Minibinder variants against a glutamate synthase alpha subunit C-terminal domain-containing protein

Target sequence: MLEVDAKGFDYKDLNRLIREKVAEGERHFILRHVNGQRYVGAGIEEKIKIEIYGTPGQDLGTFMQGPEIVVYGNAQDGVGNTMDDGKIIVHGLAGDIVGYAMRGGRIHILGDVGYRTGIHMKGFDKKNPVIIIGGCAGGFLGEYMAGGIIIVLGFNKRGPIVGMCLGTGMHGGVIYVRGKVDTFYLGEGAVLKDIEEKDYKLLRKLLKEYCEDFSFELEKIFDHPFQKIVPASSRPYGQLYTT

Starting binder: LSFLDGLPEETALEILWAIYNALEPLAQSILDAIRASSDDDEVEELKELFNKTMAQAREAKNRMVDIV

A model of the two together, with the target as the first chain:
Amino acid sequence: MLEVDAKGFDYKDLNRLIREKVAEGERHFILRHVNGQRYVGAGIEEKIKIEIYGTPGQDLGTFMQGPEIVVYGNAQDGVGNTMDDGKIIVHGLAGDIVGYAMRGGRIHILGDVGYRTGIHMKGFDKKNPVIIIGGCAGGFLGEYMAGGIIIVLGFNKRGPIVGMCLGTGMHGGVIYVRGKVDTFYLGEGAVLKDIEEKDYKLLRKLLKEYCEDFSFELEKIFDHPFQKIVPASSRPYGQLYTT
Amino acid sequence: LSFLDGLPEETALEILWAIYNALEPLAQSILDAIRASSDDDEVEELKELFNKTMAQAREAKNRMVDIV
């Protein structure tokens, strides 16, 4: 275990220190006084743990495939940008484009997220990336999703927990929302479908892990019904006639 | 990617992200086309294109990780 005071580090120096210590065999980092350092944990393949006290900057965990990163605070934009595997846990809010082009691993956010969560998210070779949001998500949730799973829980919220253009351009994957979604919010190419028993089995599996991370009671999550958003996938003849 | 060596790092990062974001999904799409094809000659051509595309995307990724 290595404890690092990040005060005064620029992000390149902090990331270099982490990479050097990983090469020396260190596997557990505690970073204190983190204030806006970008790209923390970027490209790391080793299975390490990074605990962050403060607010990491943009692109936390970019390209990572091994780390578990825990933020005791808020994160910013681009959490898990193009991440292949591993886990990011945020005990606060996150910004825009959470899970941008994410290919695998898990992102668990306690609070709200901004716009374009899960934009270009992939599901490749059964590496199903998962994003779980405890609060609300902004507009363009799941924009251009090709795969993976997004779950929005909306804890302690009254009114809508998603923004406009929900699932715009999605052509794979699934978005689960806890509560009712008005079809007015749906983006082009996204549709509501009935929840099936296989969806509830999957939700229980994924949300068990989320509940362990934040000490929630799993069964209280299901005191509200879920809805499911998926691609509108069967339109070949319709498109031929509209051009 | 040698044309990046004289640029400021922030500019190089922006260009590298643009390159990666264009090439990597293209490589994924080529893989899907391989899986859908029943033409052995087409599959072999697509595999060569896939390998070249993946190599370029990986080079961009590695340059970004070295910068940050």

All structures and outcomes here were computed rather than measured, so every statement about binding is a prediction drawn from a modelled interface.

1. W17V came out far behind the starting design in the prediction. The tryptophan, on the binder's first helix, had hydrogen-bonded to target Y39 and rested against T62, F63 and N81. With valine, the binder could not be placed reliably, probably because so small a side chain cannot span these target loops.

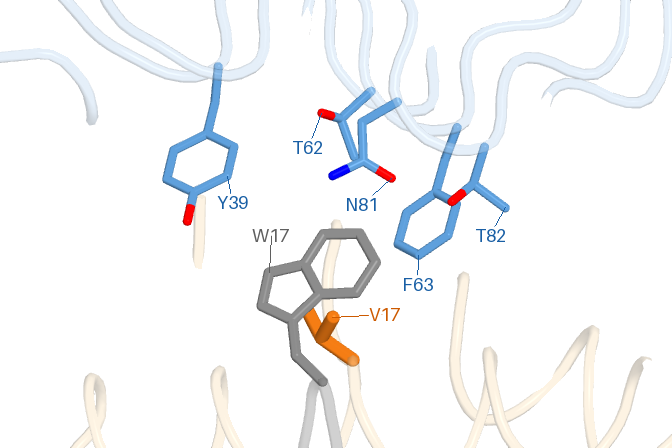
W17V beside target Y39, T62, F63, N81 and T82, with the old side chain in gray, the new one in orange and target residues in blue. Dashes in these pictures mark polar contacts in a single prediction; only those that persist from model to model count as bonds in the text.

2. L31F/K61I sharply decreased predicted affinity. Binder L31, on the first helix, had no lasting contact, while K61, on the second, lay against target F63. The mutant's position on the target was uncertain, and the effects of the two replacements could not be separated.

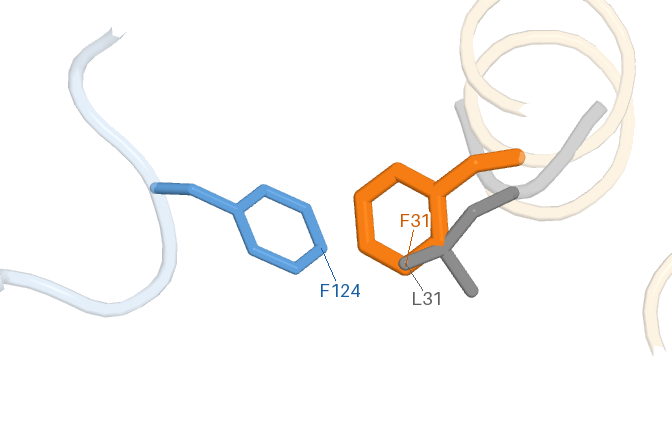
L31F near target F124, with the mutant laid onto the earlier design's pose.

3. N21E was expected to be a weaker binder. The first-helix asparagine had hydrogen-bonded to target Y100, whereas glutamate only grazed it. A longer, charged side chain seemed to suit this spot less well than the neutral amide.

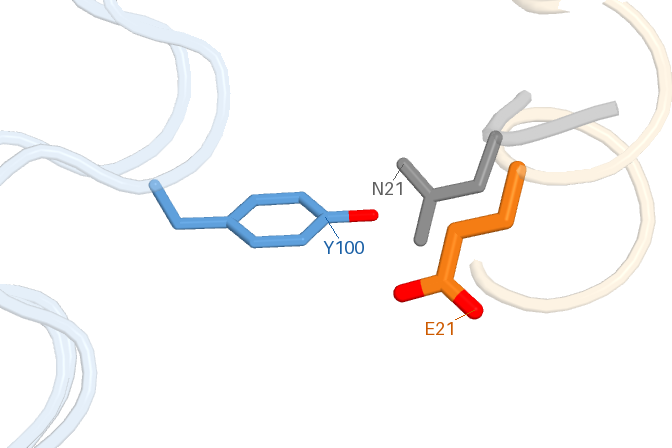
N21E next to target Y100.

4. W17Q/N62D came out behind in the prediction, leaving the starting design as the current lead. Binder N62, on the second helix, had no steady partner, and the mutant had no dependable modelled position. Losing the ring at binder position 17 was the likelier cause, given W17V, although this pair did not isolate it.

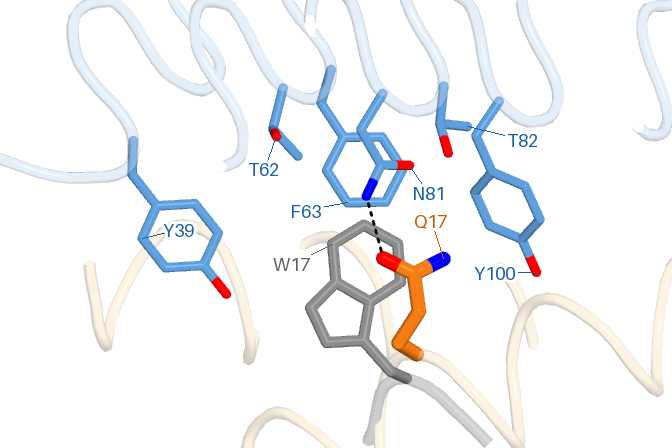
W17Q among target Y39, T62, F63, N81, T82 and Y100.

5. With M64F, predicted affinity increased. On the second helix, methionine had touched only target F63, while phenylalanine also reached Y39 and T62, suggesting that a ring filled this largely aromatic patch better. Binder W17 exchanged its contacts with target Y39 and T62 for hydrogen bonds to N81 and T82 and packing against Y100. This mutant became the current lead.

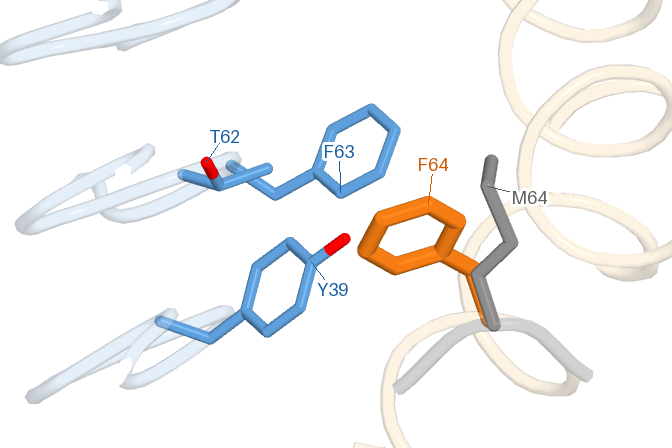
M64F against target Y39, T62 and F63.

6. V68L, at the binder's C-terminus, fell behind the current lead in the prediction. Valine had sat against target Y11 and Y39, with its backbone hydrogen-bonded to N15. Leucine kept the tyrosines and also touched target N15 and A42, but the backbone bond moved to R19 and the binder shifted. Binder E14 gained a salt bridge to target R38, while contacts with target G43 and F124 disappeared. The extra bulk may have been hard to accommodate.

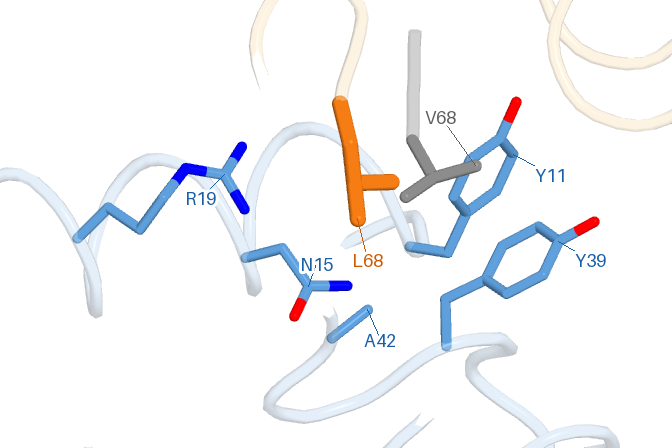
V68L with target Y11, N15, R19, Y39 and A42.

7. E9G/L13K, early in the first helix, was expected to bind much more weakly. Glycine gave up the glutamate's salt bridge to target K12 and hydrogen bond to Y11. Binder K13 lay more closely against target Y39 than leucine had, but brought a positive charge near R38. Lost attraction, new repulsion and glycine's tendency to loosen helices could all have contributed.

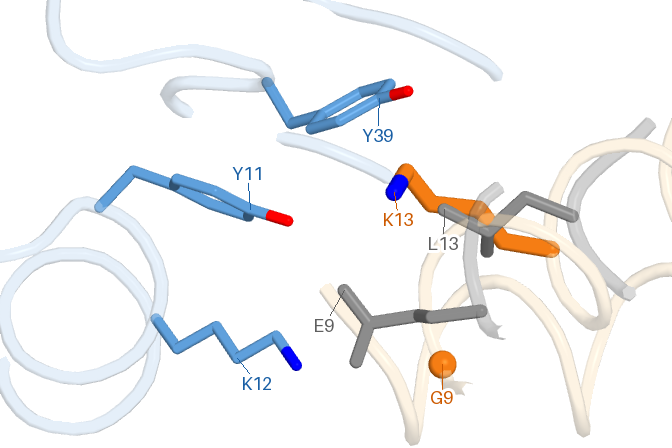
E9G/L13K near target Y11, K12 and Y39.

8. E10D left predicted affinity essentially unchanged and was not kept. The first-helix glutamate had formed a salt bridge with target R38, which the shorter aspartate scarcely reached. That bridge apparently added little.

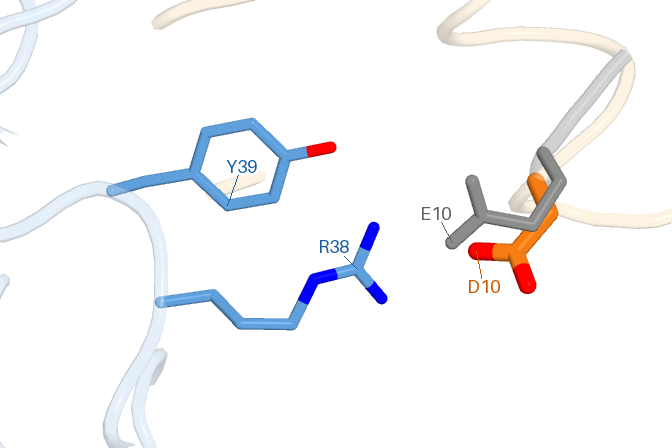
E10D beside target R38 and Y39.

9. P25D came out ahead in the prediction. Proline had only brushed target F124, whereas aspartate formed salt bridges with R103 and K122. Further along the first helix, binder A27 and L31 settled against target F124, and binder Q28 hydrogen-bonded to the backbone of target D125, although some contact with Y11 and N81 was lost. Both charge pairing and the removal of a proline from a helix plausibly helped. P25D joined M64F in the current lead.

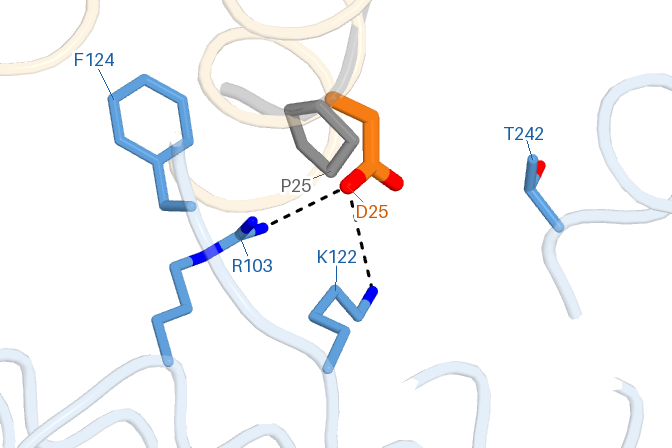
P25D with target R103, K122, F124 and T242.

10. Predicted affinity decreased with N21T. In the current lead, the asparagine hydrogen-bonded to target R103, but threonine held no stable contact, and binder A27 and Q28 lost their recently gained interactions. A short, branched side chain probably could not stand in for the amide.

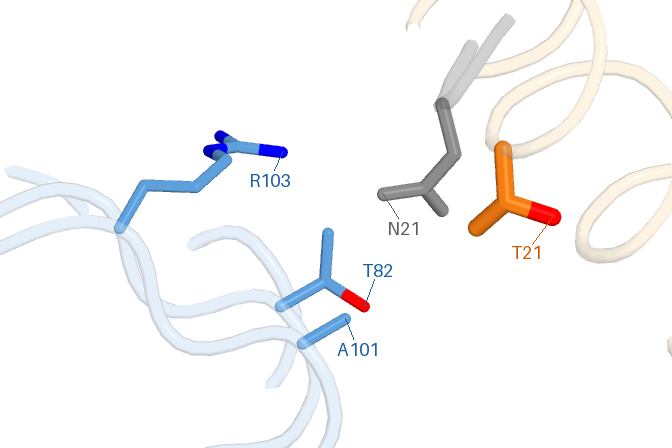
N21T near target T82, A101 and R103.

11. V65Y, near the end of the second helix, finished far behind in the prediction. Valine had leaned on target R19, while tyrosine lay against A42 and G43 and hydrogen-bonded to the G43 backbone. Other contacts appeared too, but binder V68 left target Y11 and binder L31 left target F124. The large ring may have disturbed the C-terminal fit, though the contacts did not clearly explain so large a drop.

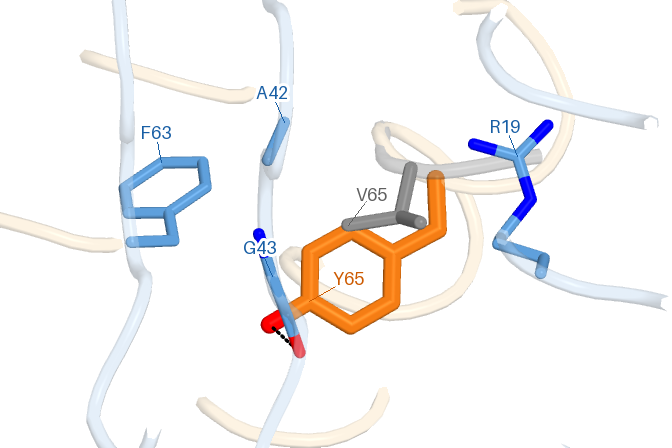
V65Y among target R19, A42, G43 and F63.

12. A18E/N21H, both on the first helix, gave what was expected to be a weaker binder. Position 18 had no regular partner before or after. Histidine traded the asparagine's bonds to target R103 for a hydrogen bond to T82 and contact with Y100. The binder shifted, and its W17 lost its own bond to target T82. This suggested that histidine intruded on the tryptophan's site, though A18E could not be excluded.

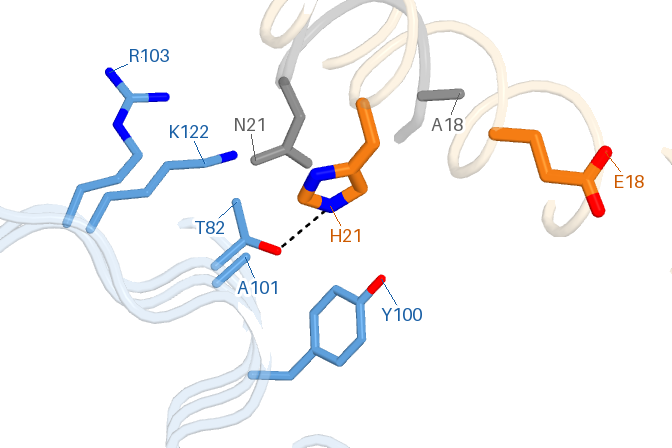
A18E/N21H with target T82, Y100, A101, R103 and K122.

13. R35N/V68G caused a large decrease in predicted affinity. Binder R35, on the first helix, had formed a salt bridge with target D125, and binder V68 had nestled against target Y11 and Y39. With side chains changed at both ends of the interface, no trustworthy placement emerged, and neither replacement could be blamed alone.

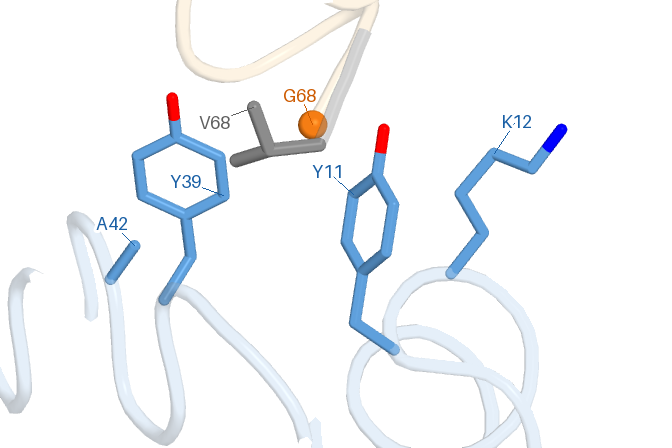
V68G near target Y11, K12, Y39 and A42.

14. W17Y trailed the current lead in the prediction. Tyrosine preserved the hydrogen bonds to target N81 and T82 and the contact with Y100, and also touched F63. However, it no longer met target A101, and binder A27 came away from target F124. Together with the valine and glutamine mutants, this suggested that the size and shape of tryptophan mattered beyond its hydrogen bonding.

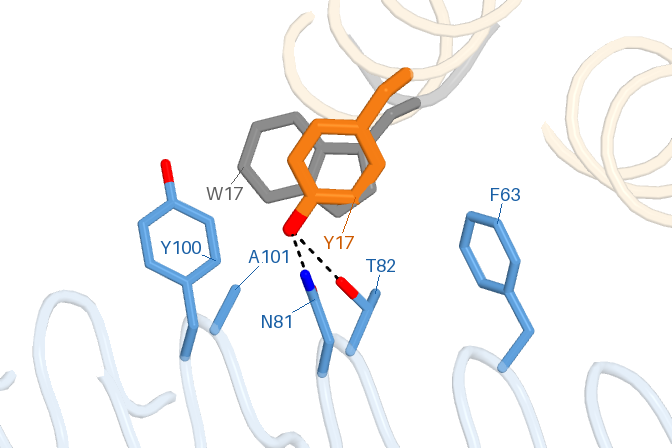
W17Y among target F63, N81, T82, Y100 and A101.

15. K61E was expected to be a far weaker binder. Both side chains lay against target F63, but only lysine formed a salt bridge with E45. Reversing the charge probably turned attraction into repulsion. The binder's first helix also lost interactions with target R103, F124 and D125.

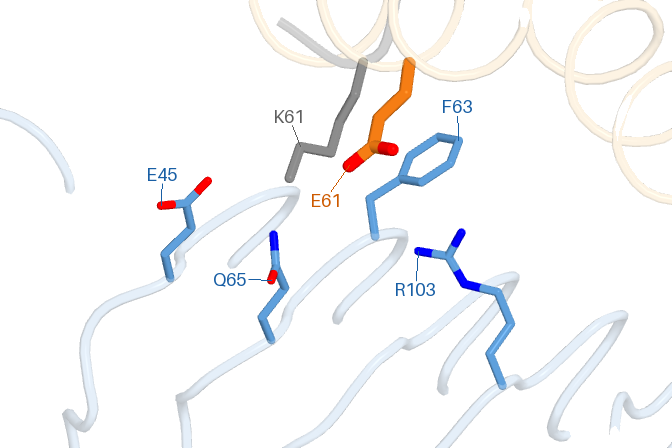
K61E beside target E45, F63, Q65 and R103.

16. V68L, now made in the lead carrying P25D, came out far behind in the prediction. Leucine kept target Y11 and Y39 and added A42, but the backbone hydrogen bond to N15 was lost. The binder shifted again, and its A27 and Q28 left target F124. The repeat supported the inference that extra bulk here disturbs distant contacts.

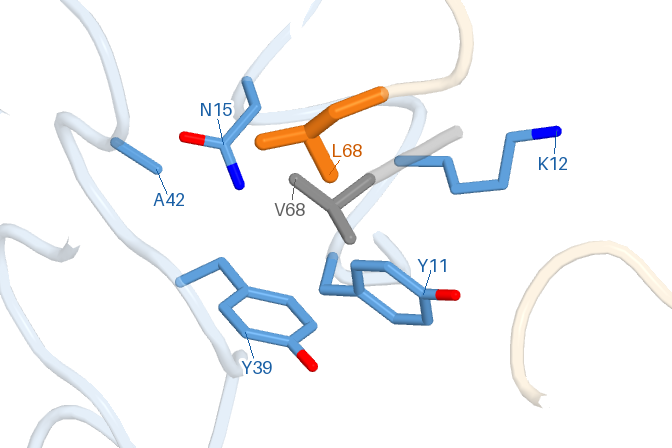
V68L with target Y11, K12, N15, Y39 and A42.

17. E14S/E24K, both on the first helix, increased predicted affinity. Position 14 made no persistent contact in either form. At position 24, lysine stayed against target R103 and F124 but formed a salt bridge with D84, where glutamate had paired with R103. Binder Y20 also gained a hydrogen bond to target D84. Engaging that acid was a plausible source of the gain, although E24K was not tested alone. Both replacements were carried forward.

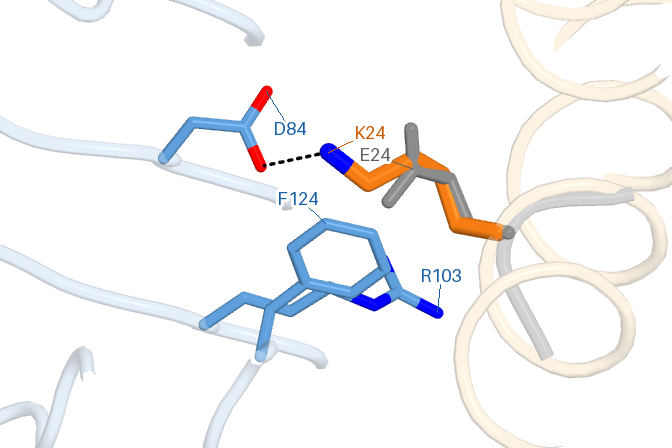
E24K next to target D84, R103 and F124.

18. R58K came out level with the current lead in the prediction and was not adopted. At this second-helix position, arginine and lysine each formed a salt bridge with target E45, so either positive side chain appeared to serve.

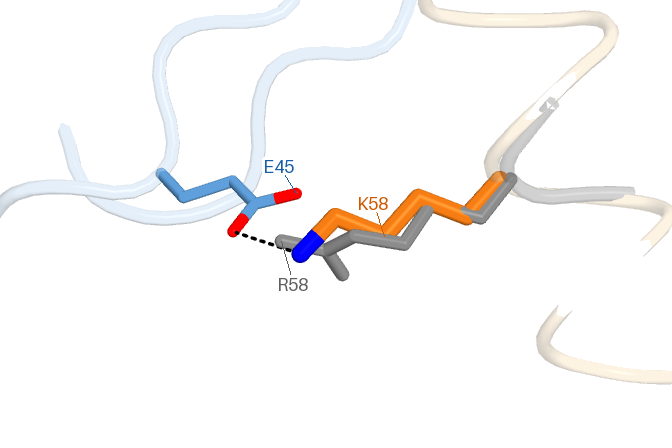
R58K beside target E45.

The best design of the series carried E14S/E24K/P25D/M64F. It was expected to be a much stronger binder than the starting design, and its interface was modelled with confidence.

Final binder: LSFLDGLPEETALSILWAIYNALKDLAQSILDAIRASSDDDEVEELKELFNKTMAQAREAKNRFVDIV

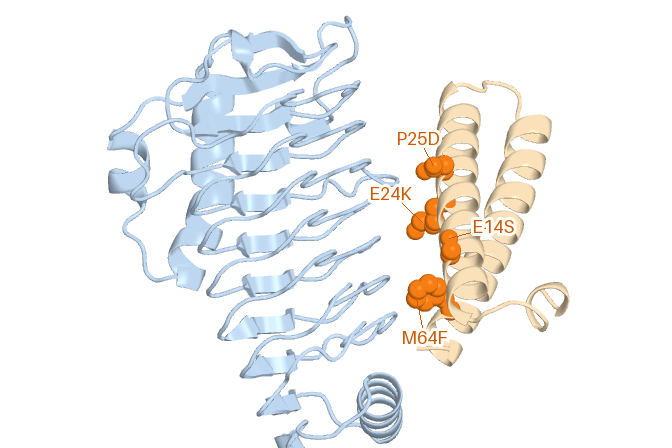
The whole final complex, with the target in pale blue, the binder in pale orange and the side chains of E14S/E24K/P25D/M64F as orange spheres.

Against this target, the predictions favored an aromatic center: tryptophan at binder position 17, meeting target F63, N81, T82 and Y100, and phenylalanine at 64, against target Y39, T62 and F63. Around it they favored matched charges, with aspartate at binder position 25 for target R103 and K122, and lysine at 61 for target E45. Lysine at binder position 24 for target D84 and glutamate at 9 for target K12 were supported only by paired replacements. Asparagine was preferred at binder position 21, where it bonded to target R103, as were compact valines at 65 and 68, against target R19 and the Y11 and Y39 rings respectively.

Conservative replacements at binder positions 10 and 58 made little difference. The predictions disfavored smaller side chains at 17, an acid at 61 and extra bulk at 65 or 68, even when that bulk added local contacts.